# Nanobody mutants against HapK

The target is the REDY-like protein HapK from Actinomycetes.

Target sequence: MLRAVYVRTLKPGVTDEQFIEAWMPPGTTLDSYPARVSISHSLTDERQVISVFEVDIPAEHLADALPGLVHPDSAQRLSEVVESTQLEAVYEEATSFGKPHQSGFVSPPTRS

Starting nanobody, numbered sequentially along the chain: EVQLVESGGGLVQPGGSLTLSCAASGSTSNILVMAWYRQAPGKKRELVAGIISLGRTNYMDSVKGRFTISRDNAKNSVYLQMNSLRAEDTAVYYCAAVQLPPSVFTLYWGQGTLVTVSS

Backbone model:
């Protein structure tokens, strides 16, 4: 399991949809994307986001996978929506444990 | 931009050896992966060997023990030492690099170098 991690500051007024559109490959939808992606906003800097791409391949196979993961013009397109990048790195999972990941917040059950 | 230039291909007899070289030039910072692929006529391109910037290597099963990939990070160059060559190793060999540029993953390919193994 590889994790490609990007910490970026978006330009003012840029939406998540505009940011995703910048790197999403042509003809790919959110449902058809070939890896798991999370995009998380900073709670202290409204324009800072973390993107984590979880790609289940060996690092040596990234060249094969990249056309399905990023738009061929993503460099130019991202330059139009990203103000700065604080981190670009790829990590290989060493260990994972604990309860399975659950999406979103779940409100506590209402007492009846 | 990054440009990749391969060299070292040629005609060799079975059991012979060749060394392929690939030099990256241009804006070469943060090259995470360098790899050799090959494509024989009528077949899909396949990964032969890869090496990450920290030096860990990976090989396809059919070349393990015969081929050695190595990398000079200071020169942004990758090499493939091919020993005990077989007819099935005949292909165009391509160098590939995956770069972590300031804004996007970028994939670069060389033009390819032909390796022919025949008696």
């Amino acid at each position: 399991m590889l994790r490609a991690v990007y910490v970026r500051t978006l330009k003012p007024g840029v939406t998540d949809e505009q940011f995703i559109e910048a790197w999403m490959p042509p003809g790919t939808t959110l449902d058809s994307y070939p890896a798991r992606v999370s995009i998380s906003h900073s709670l202290t800097d409204e324009r800072q986001v973390i993107s984590v791409f979880e790609v289940d391949i060996p690092a040596e196979h990234l060249a094969d996978a990249l056309p399905g993961l990023v738009h061929p013009d993503s460099a130019q397109r991202l330059s139009e929506v990203v103000e700065s990048t604080q981190l670009e790195a790829v990590y290989e999972e060493a260990t994972s444990f604990g309860k399975p990941h659950q999406s979103g917040f779940v409100s506590p059950p209402t007492r009846s | 931009e990054v440009q990749l230039v391969e060299s070292g291909g040629g005609l060799v007899q079975p059991g012979g050896s060749l060394t392929l070289s690939c030099a990256a030039s241009g804006s070469t910072s943060n090259i995470l992966v360098m790899a050799w692929y090959r494509q024989a006529p009528g077949k899909k391109r396949e990964l032969v060997a890869g090496i990450i910037s920290l030096g860990r290597t990976n090989y396809m099963d059919s070349v393990k023990g015969r081929f050695t990939i190595s990398r000079d990070n200071a020169k942004n160059s990758v090499y493939l030492q091919m020993n005990s060559l077989r007819a099935e190793d005949t292909a165009v060999y391509y160098c590939a690099a995956v770069q972590l540029p300031p804004s996007v993953f970028t994939l670069y390919w060389g033009q390819g170098t032909l390796v022919t193994v025949s008696s």

All structures here are predicted, and each binding outcome is computed from them rather than measured.

Mutant 1. P101K has a neutral predicted effect relative to the starting design. In the binder's CDR3, Pro101 only grazes target Glu88, and lysine does the same, forming no salt bridge despite its opposite charge. Binder Val33 gains contact with target Ala59, but the starting design remains the best design so far.

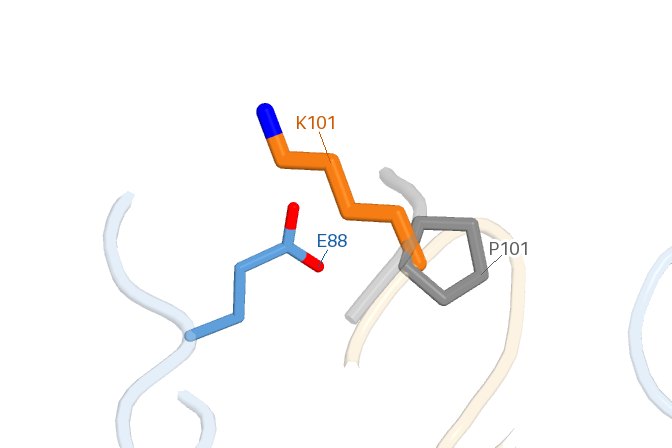
P101K beside target Glu88, with the old side chain in gray, the new one in orange and the target in blue. Here and below, any dashes link polar atoms that lie close in one sampled model; some don't hold up in repeat predictions, and the text doesn't count them.

Mutant 2. V33H is expected to give a weaker binder and is dropped. Val33 in CDR1 lies at the edge of contact with target Ala59, Glu60 and Leu62. The histidine mutant cannot be placed reliably, so crowding by the larger, more polar ring is only a possible cause.

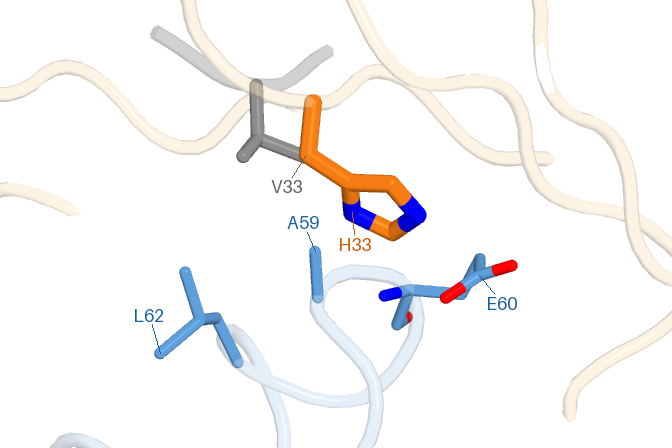
V33H with target Ala59, Glu60 and Leu62.

Mutant 3. V104L leaves the modelled interface about as good as before. Val104 in CDR3 just reaches target Arg8 and Leu78, whereas leucine lies against target Tyr6, Trp23, Phe53 and Val70. The added hydrophobic contact brings no clear benefit, and valine stays.

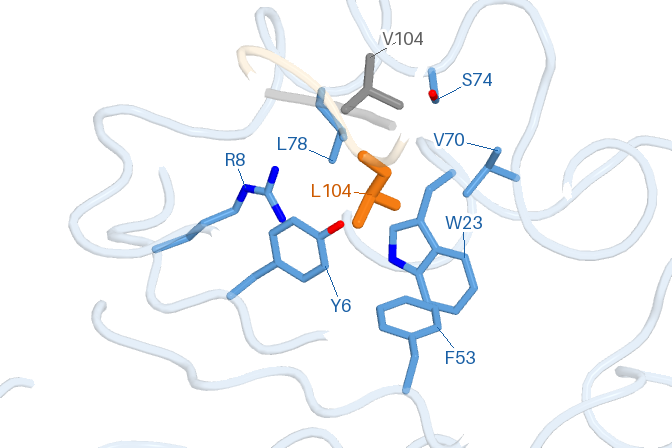
V104L among target Tyr6, Arg8, Trp23, Phe53, Val70 and Leu78.

Mutant 4. V104Y is also neutral in its predicted effect. Tyrosine meets the same target residues as leucine, plus Arg8 and Ser51. It hydrogen bonds to target Ser51 and makes a backbone hydrogen bond with target Tyr6. Filling this space apparently offers little net gain, and the edit is not kept.

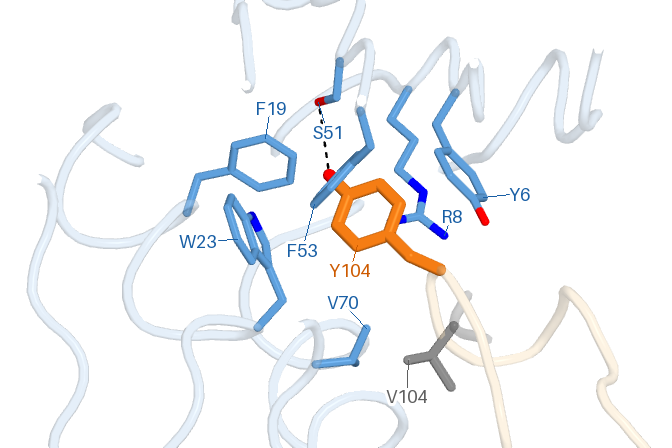
V104Y among target Tyr6, Arg8, Trp23, Ser51, Phe53 and Val70.

Mutant 5. With I52H/L107D, the predicted effect is negative. Ile52 in CDR2 rests on target Ala59, and Leu107 in CDR3 on target Ala63. The mutant has no dependable pose. Polar or charged groups may be poor partners for these alanine methyls, but the two edits cannot be judged separately, and both are dropped.

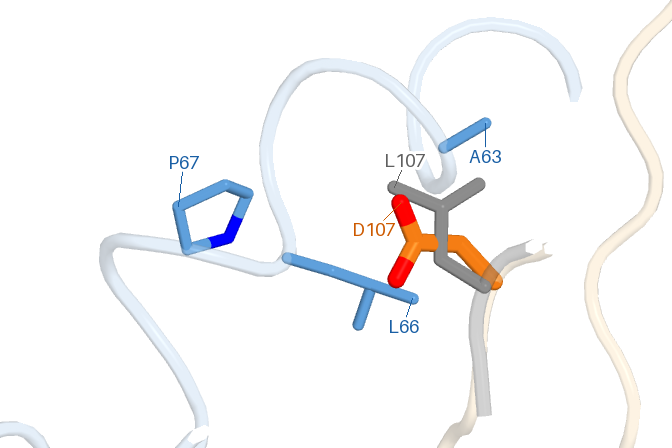
L107D near target Ala63, Leu66 and Pro67.

Mutant 6. I52Y is expected to make a far weaker binder. An aromatic ring replaces the aliphatic side chain beside target Ala59, and the binding geometry becomes uncertain. Together with the histidine mutant, this suggests little room for a ring here. Binder Ile52 stays.

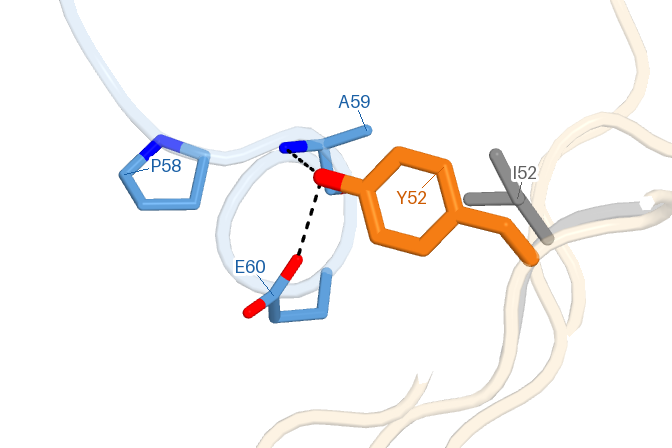
I52Y beside target Pro58, Ala59 and Glu60.

Mutant 7. G50T makes no appreciable predicted difference. Gly50 in CDR2 has only marginal contact with target Glu60, while threonine settles against it. A small side chain seems to fit without adding much, and the edit is not carried forward.

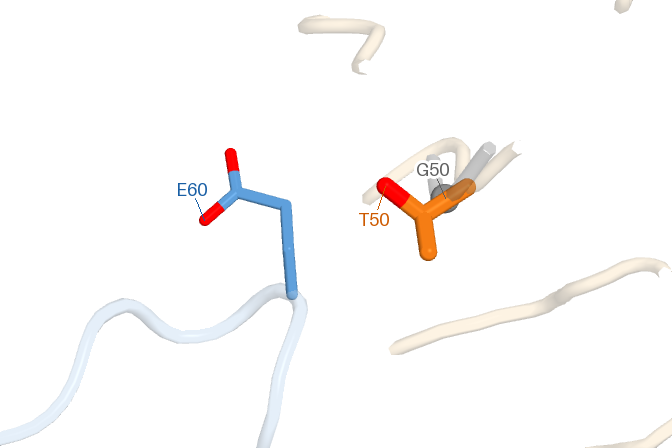
G50T next to target Glu60.

Mutant 8. For R56Q/P102A, the predicted effect is negative, and neither edit is kept. Arg56 in CDR2 forms salt bridges with target Glu60 and Glu92, while Pro102 in CDR3 has no persistent target contact. No reliable complex emerges for the mutant. Losing the positive charge is a plausible cause, although removing proline could also loosen the loop.

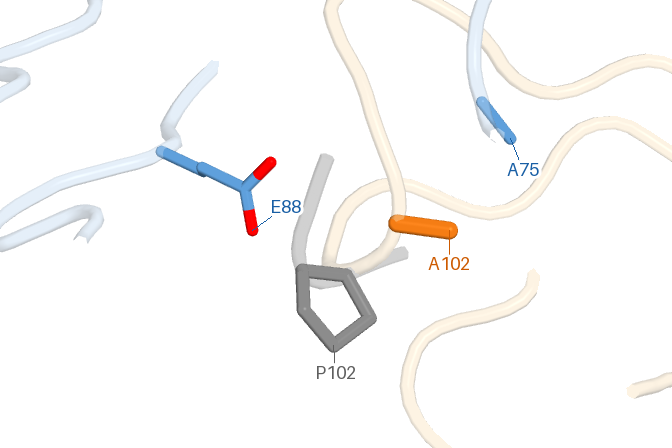
P102A with target Ala75 and Glu88.

Mutant 9. A96V/S103F is expected to bind about as well as the starting design, which is retained. In CDR3, Ala96 has no lasting target contact, and valine only brushes target Ala63. Phe103 keeps the serine's backbone hydrogen bond with target Arg8 and adds packing against target Leu78 and Val82. Binder Val33 gains target Ala59 while binder Leu100 loses target Val90, so the changes may cancel.

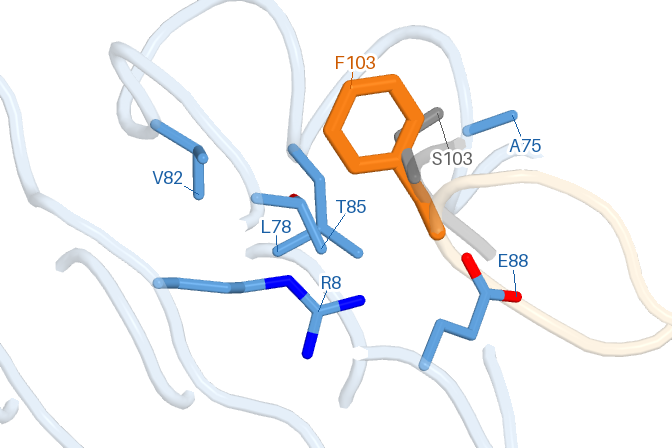
S103F near target Arg8, Leu78 and Val82.

Mutant 10. With L107A, the modelled interface improves, giving a new best design so far. Leucine contacts target Ala63, yet the smaller alanine contacts both Ala63 and Leu66. In the binder's framework, Arg45 gains a salt bridge with target Asp64, and Tyr37 moves its hydrogen bond from Asp64 to the backbone of target Glu60. Binder Val33 also meets target Ala59. Removing bulk probably lets the nanobody sit closer to this helix.

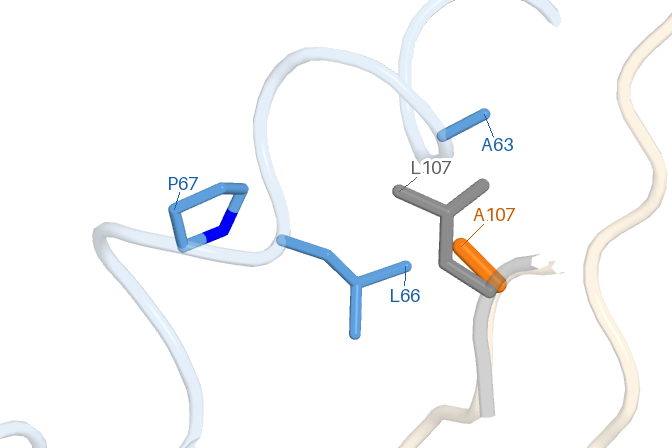
L107A near target Ala63, Leu66 and Pro67.

Mutant 11. L100F/S103D has a positive predicted effect, and both edits join L107A. In the best design so far, binder Leu100 contacts target Tyr6, Glu88, Ala89 and Val90, and phenylalanine keeps these partners. Binder Ser103 in that model hydrogen bonds to target Ser74 and lies against Ser74 and Ala75. Aspartate instead makes backbone hydrogen bonds with target Tyr6 and Glu88, despite the nearby like charge of Glu88. Binder Pro102 loses target Ala75, and binder Val104 loses target Tyr6. The ring may cover the strands better, or the rearranged loop may help, but neither edit is isolated.

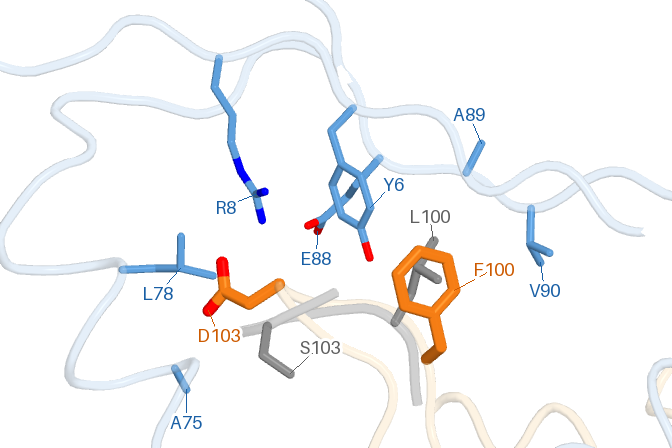
L100F/S103D with target Tyr6, Ala75, Glu88, Ala89 and Val90.

Mutant 12. With F100L/P101K, the modelled interface deteriorates sharply, and the pair is dropped. Leucine retains only target Val90 from the phenylalanine's patch. Lys101 replaces the proline's packing against target Glu88 with a backbone hydrogen bond, while binder Asp103 loses its own bond there and bonds to target Thr85. Binder Ile52 also loses target Glu60. Losing the aromatic ring is the likelier cause, since P101K alone is neutral, though in a different background.

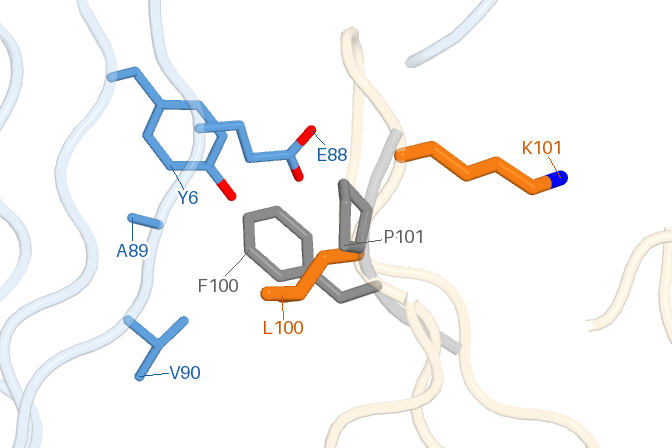
F100L/P101K beside target Tyr6, Glu88, Ala89 and Val90.

Mutant 13. V104G/F105L is expected to be a weaker binder and is set aside. Binder Val104 contacts target Val70, whereas glycine only skims target Glu88. Phe105 in CDR3 spans target Ala4, Leu62, Leu66 and Val90, but leucine reaches just Leu66 and Val90, probably leaving this hydrophobic patch underfilled. Binder Asp103 loses both its backbone bond and its like-charge approach to target Glu88.

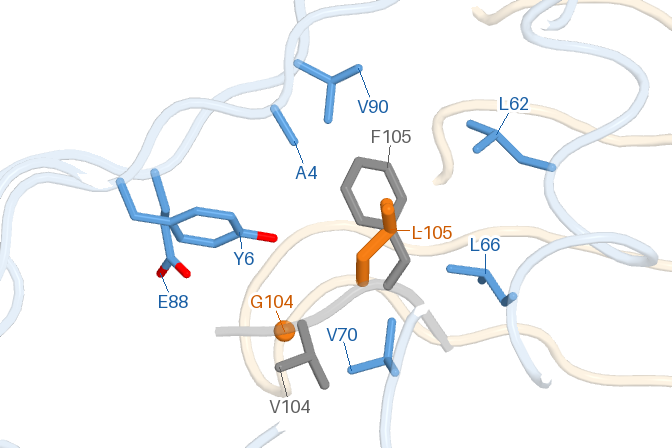
V104G/F105L among target Ala4, Leu62, Leu66, Val70, Glu88 and Val90.

Mutant 14. V104G alone improves the modelled interface and becomes part of the best design so far. Contact with target Val70 gives way to a backbone hydrogen bond with target Glu88. Binder Asp103 gains packing against target Ala75, and its charge no longer sits close to Glu88. Glycine's flexibility may allow this arrangement. The comparison also points to F105L as the damaging edit in mutant 13.

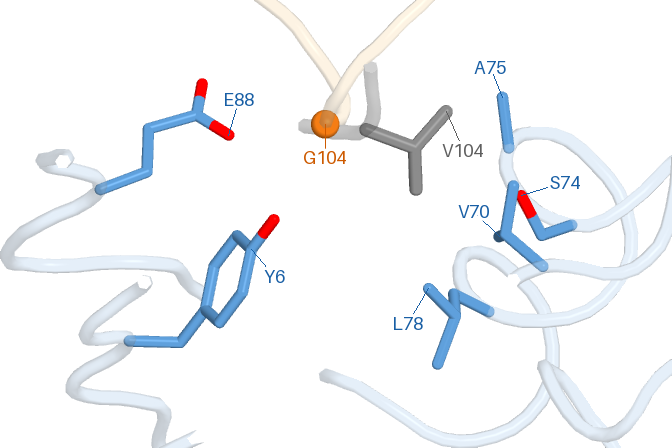
V104G with target Tyr6, Val70, Ala75 and Glu88.

Mutant 15. The predicted effect of L32D is strongly negative, so leucine stays. Leu32 in CDR1 lightly touches target Leu62 and Val90, while aspartate holds no steady contact. Among other shifts, binder Phe100 trades target Tyr6 and Glu88 for Leu62, and binder Ile52 loses target Glu60. A charge beside this hydrophobic patch may unsettle the neighboring packing.

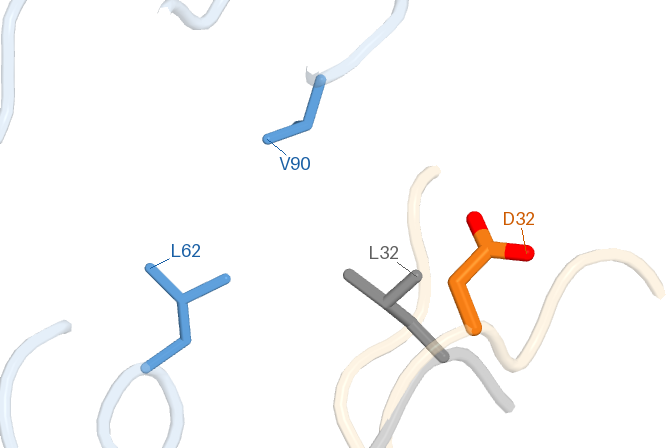
L32D near target Leu62 and Val90.

Mutant 16. R56K is expected to yield a much weaker binder and is not kept. Lysine preserves the charge but loses the salt bridges to target Glu60 and Glu92, scarcely reaching the latter. Binder Ile52 again loses target Glu60. Arginine's longer reach and broad guanidinium group are probably needed to engage both carboxylates.

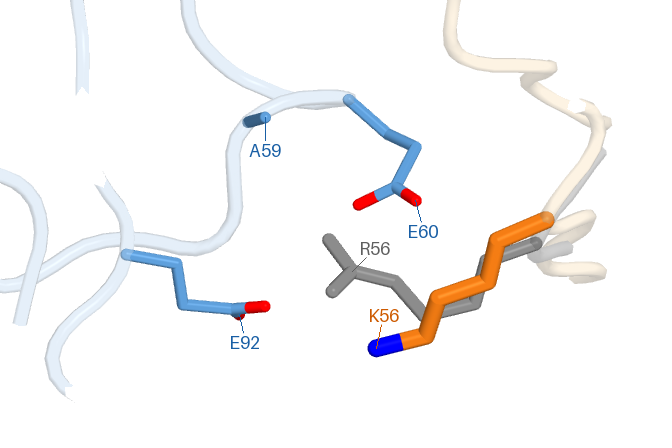
R56K with target Ala59, Glu60 and Glu92.

The best design overall is mutant 14, which carries L100F/S103D/V104G/L107A. Its interface is confidently predicted, and it is expected to be a far stronger binder than the starting design.

Final sequence: EVQLVESGGGLVQPGGSLTLSCAASGSTSNILVMAWYRQAPGKKRELVAGIISLGRTNYMDSVKGRFTISRDNAKNSVYLQMNSLRAEDTAVYYCAAVQFPPDGFTAYWGQGTLVTVSS

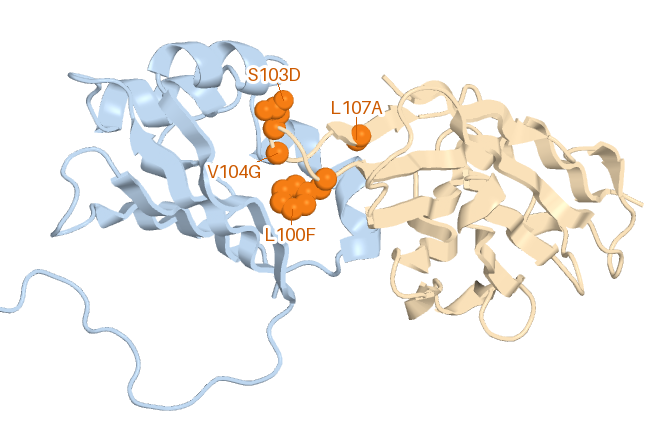
The final complex, with the target in pale blue, the binder in pale orange and the side chains that differ from the start as orange spheres.

Against HapK, the predictions favor aromatic side chains at two CDR3 positions: Phe100 over target Tyr6 and the Glu88 to Val90 strand, and Phe105 against target Ala4, Leu62, Leu66 and Val90. They favor small residues nearby, with binder Ala107 against target Ala63 and binder Gly104 joining Asp103 in backbone hydrogen bonds to target Glu88. The separate worth of Asp103 is untested.

They also favor arginine specifically at binder position 56, bridging target Glu60 and Glu92, and aliphatic residues at binder positions 32, 33 and 52. Framework Tyr37 and Arg45 engage target Asp64 in the final model, though neither is varied.

The predictions argue against aspartate at binder position 32, rings at 33 or 52, lysine at 56, and leucine in place of Phe105 or, less certainly, Phe100. Extra bulk at binder positions 50 and 104 adds contacts without predicted benefit, so how a side chain lets the whole interface settle appears to matter more than how much it touches.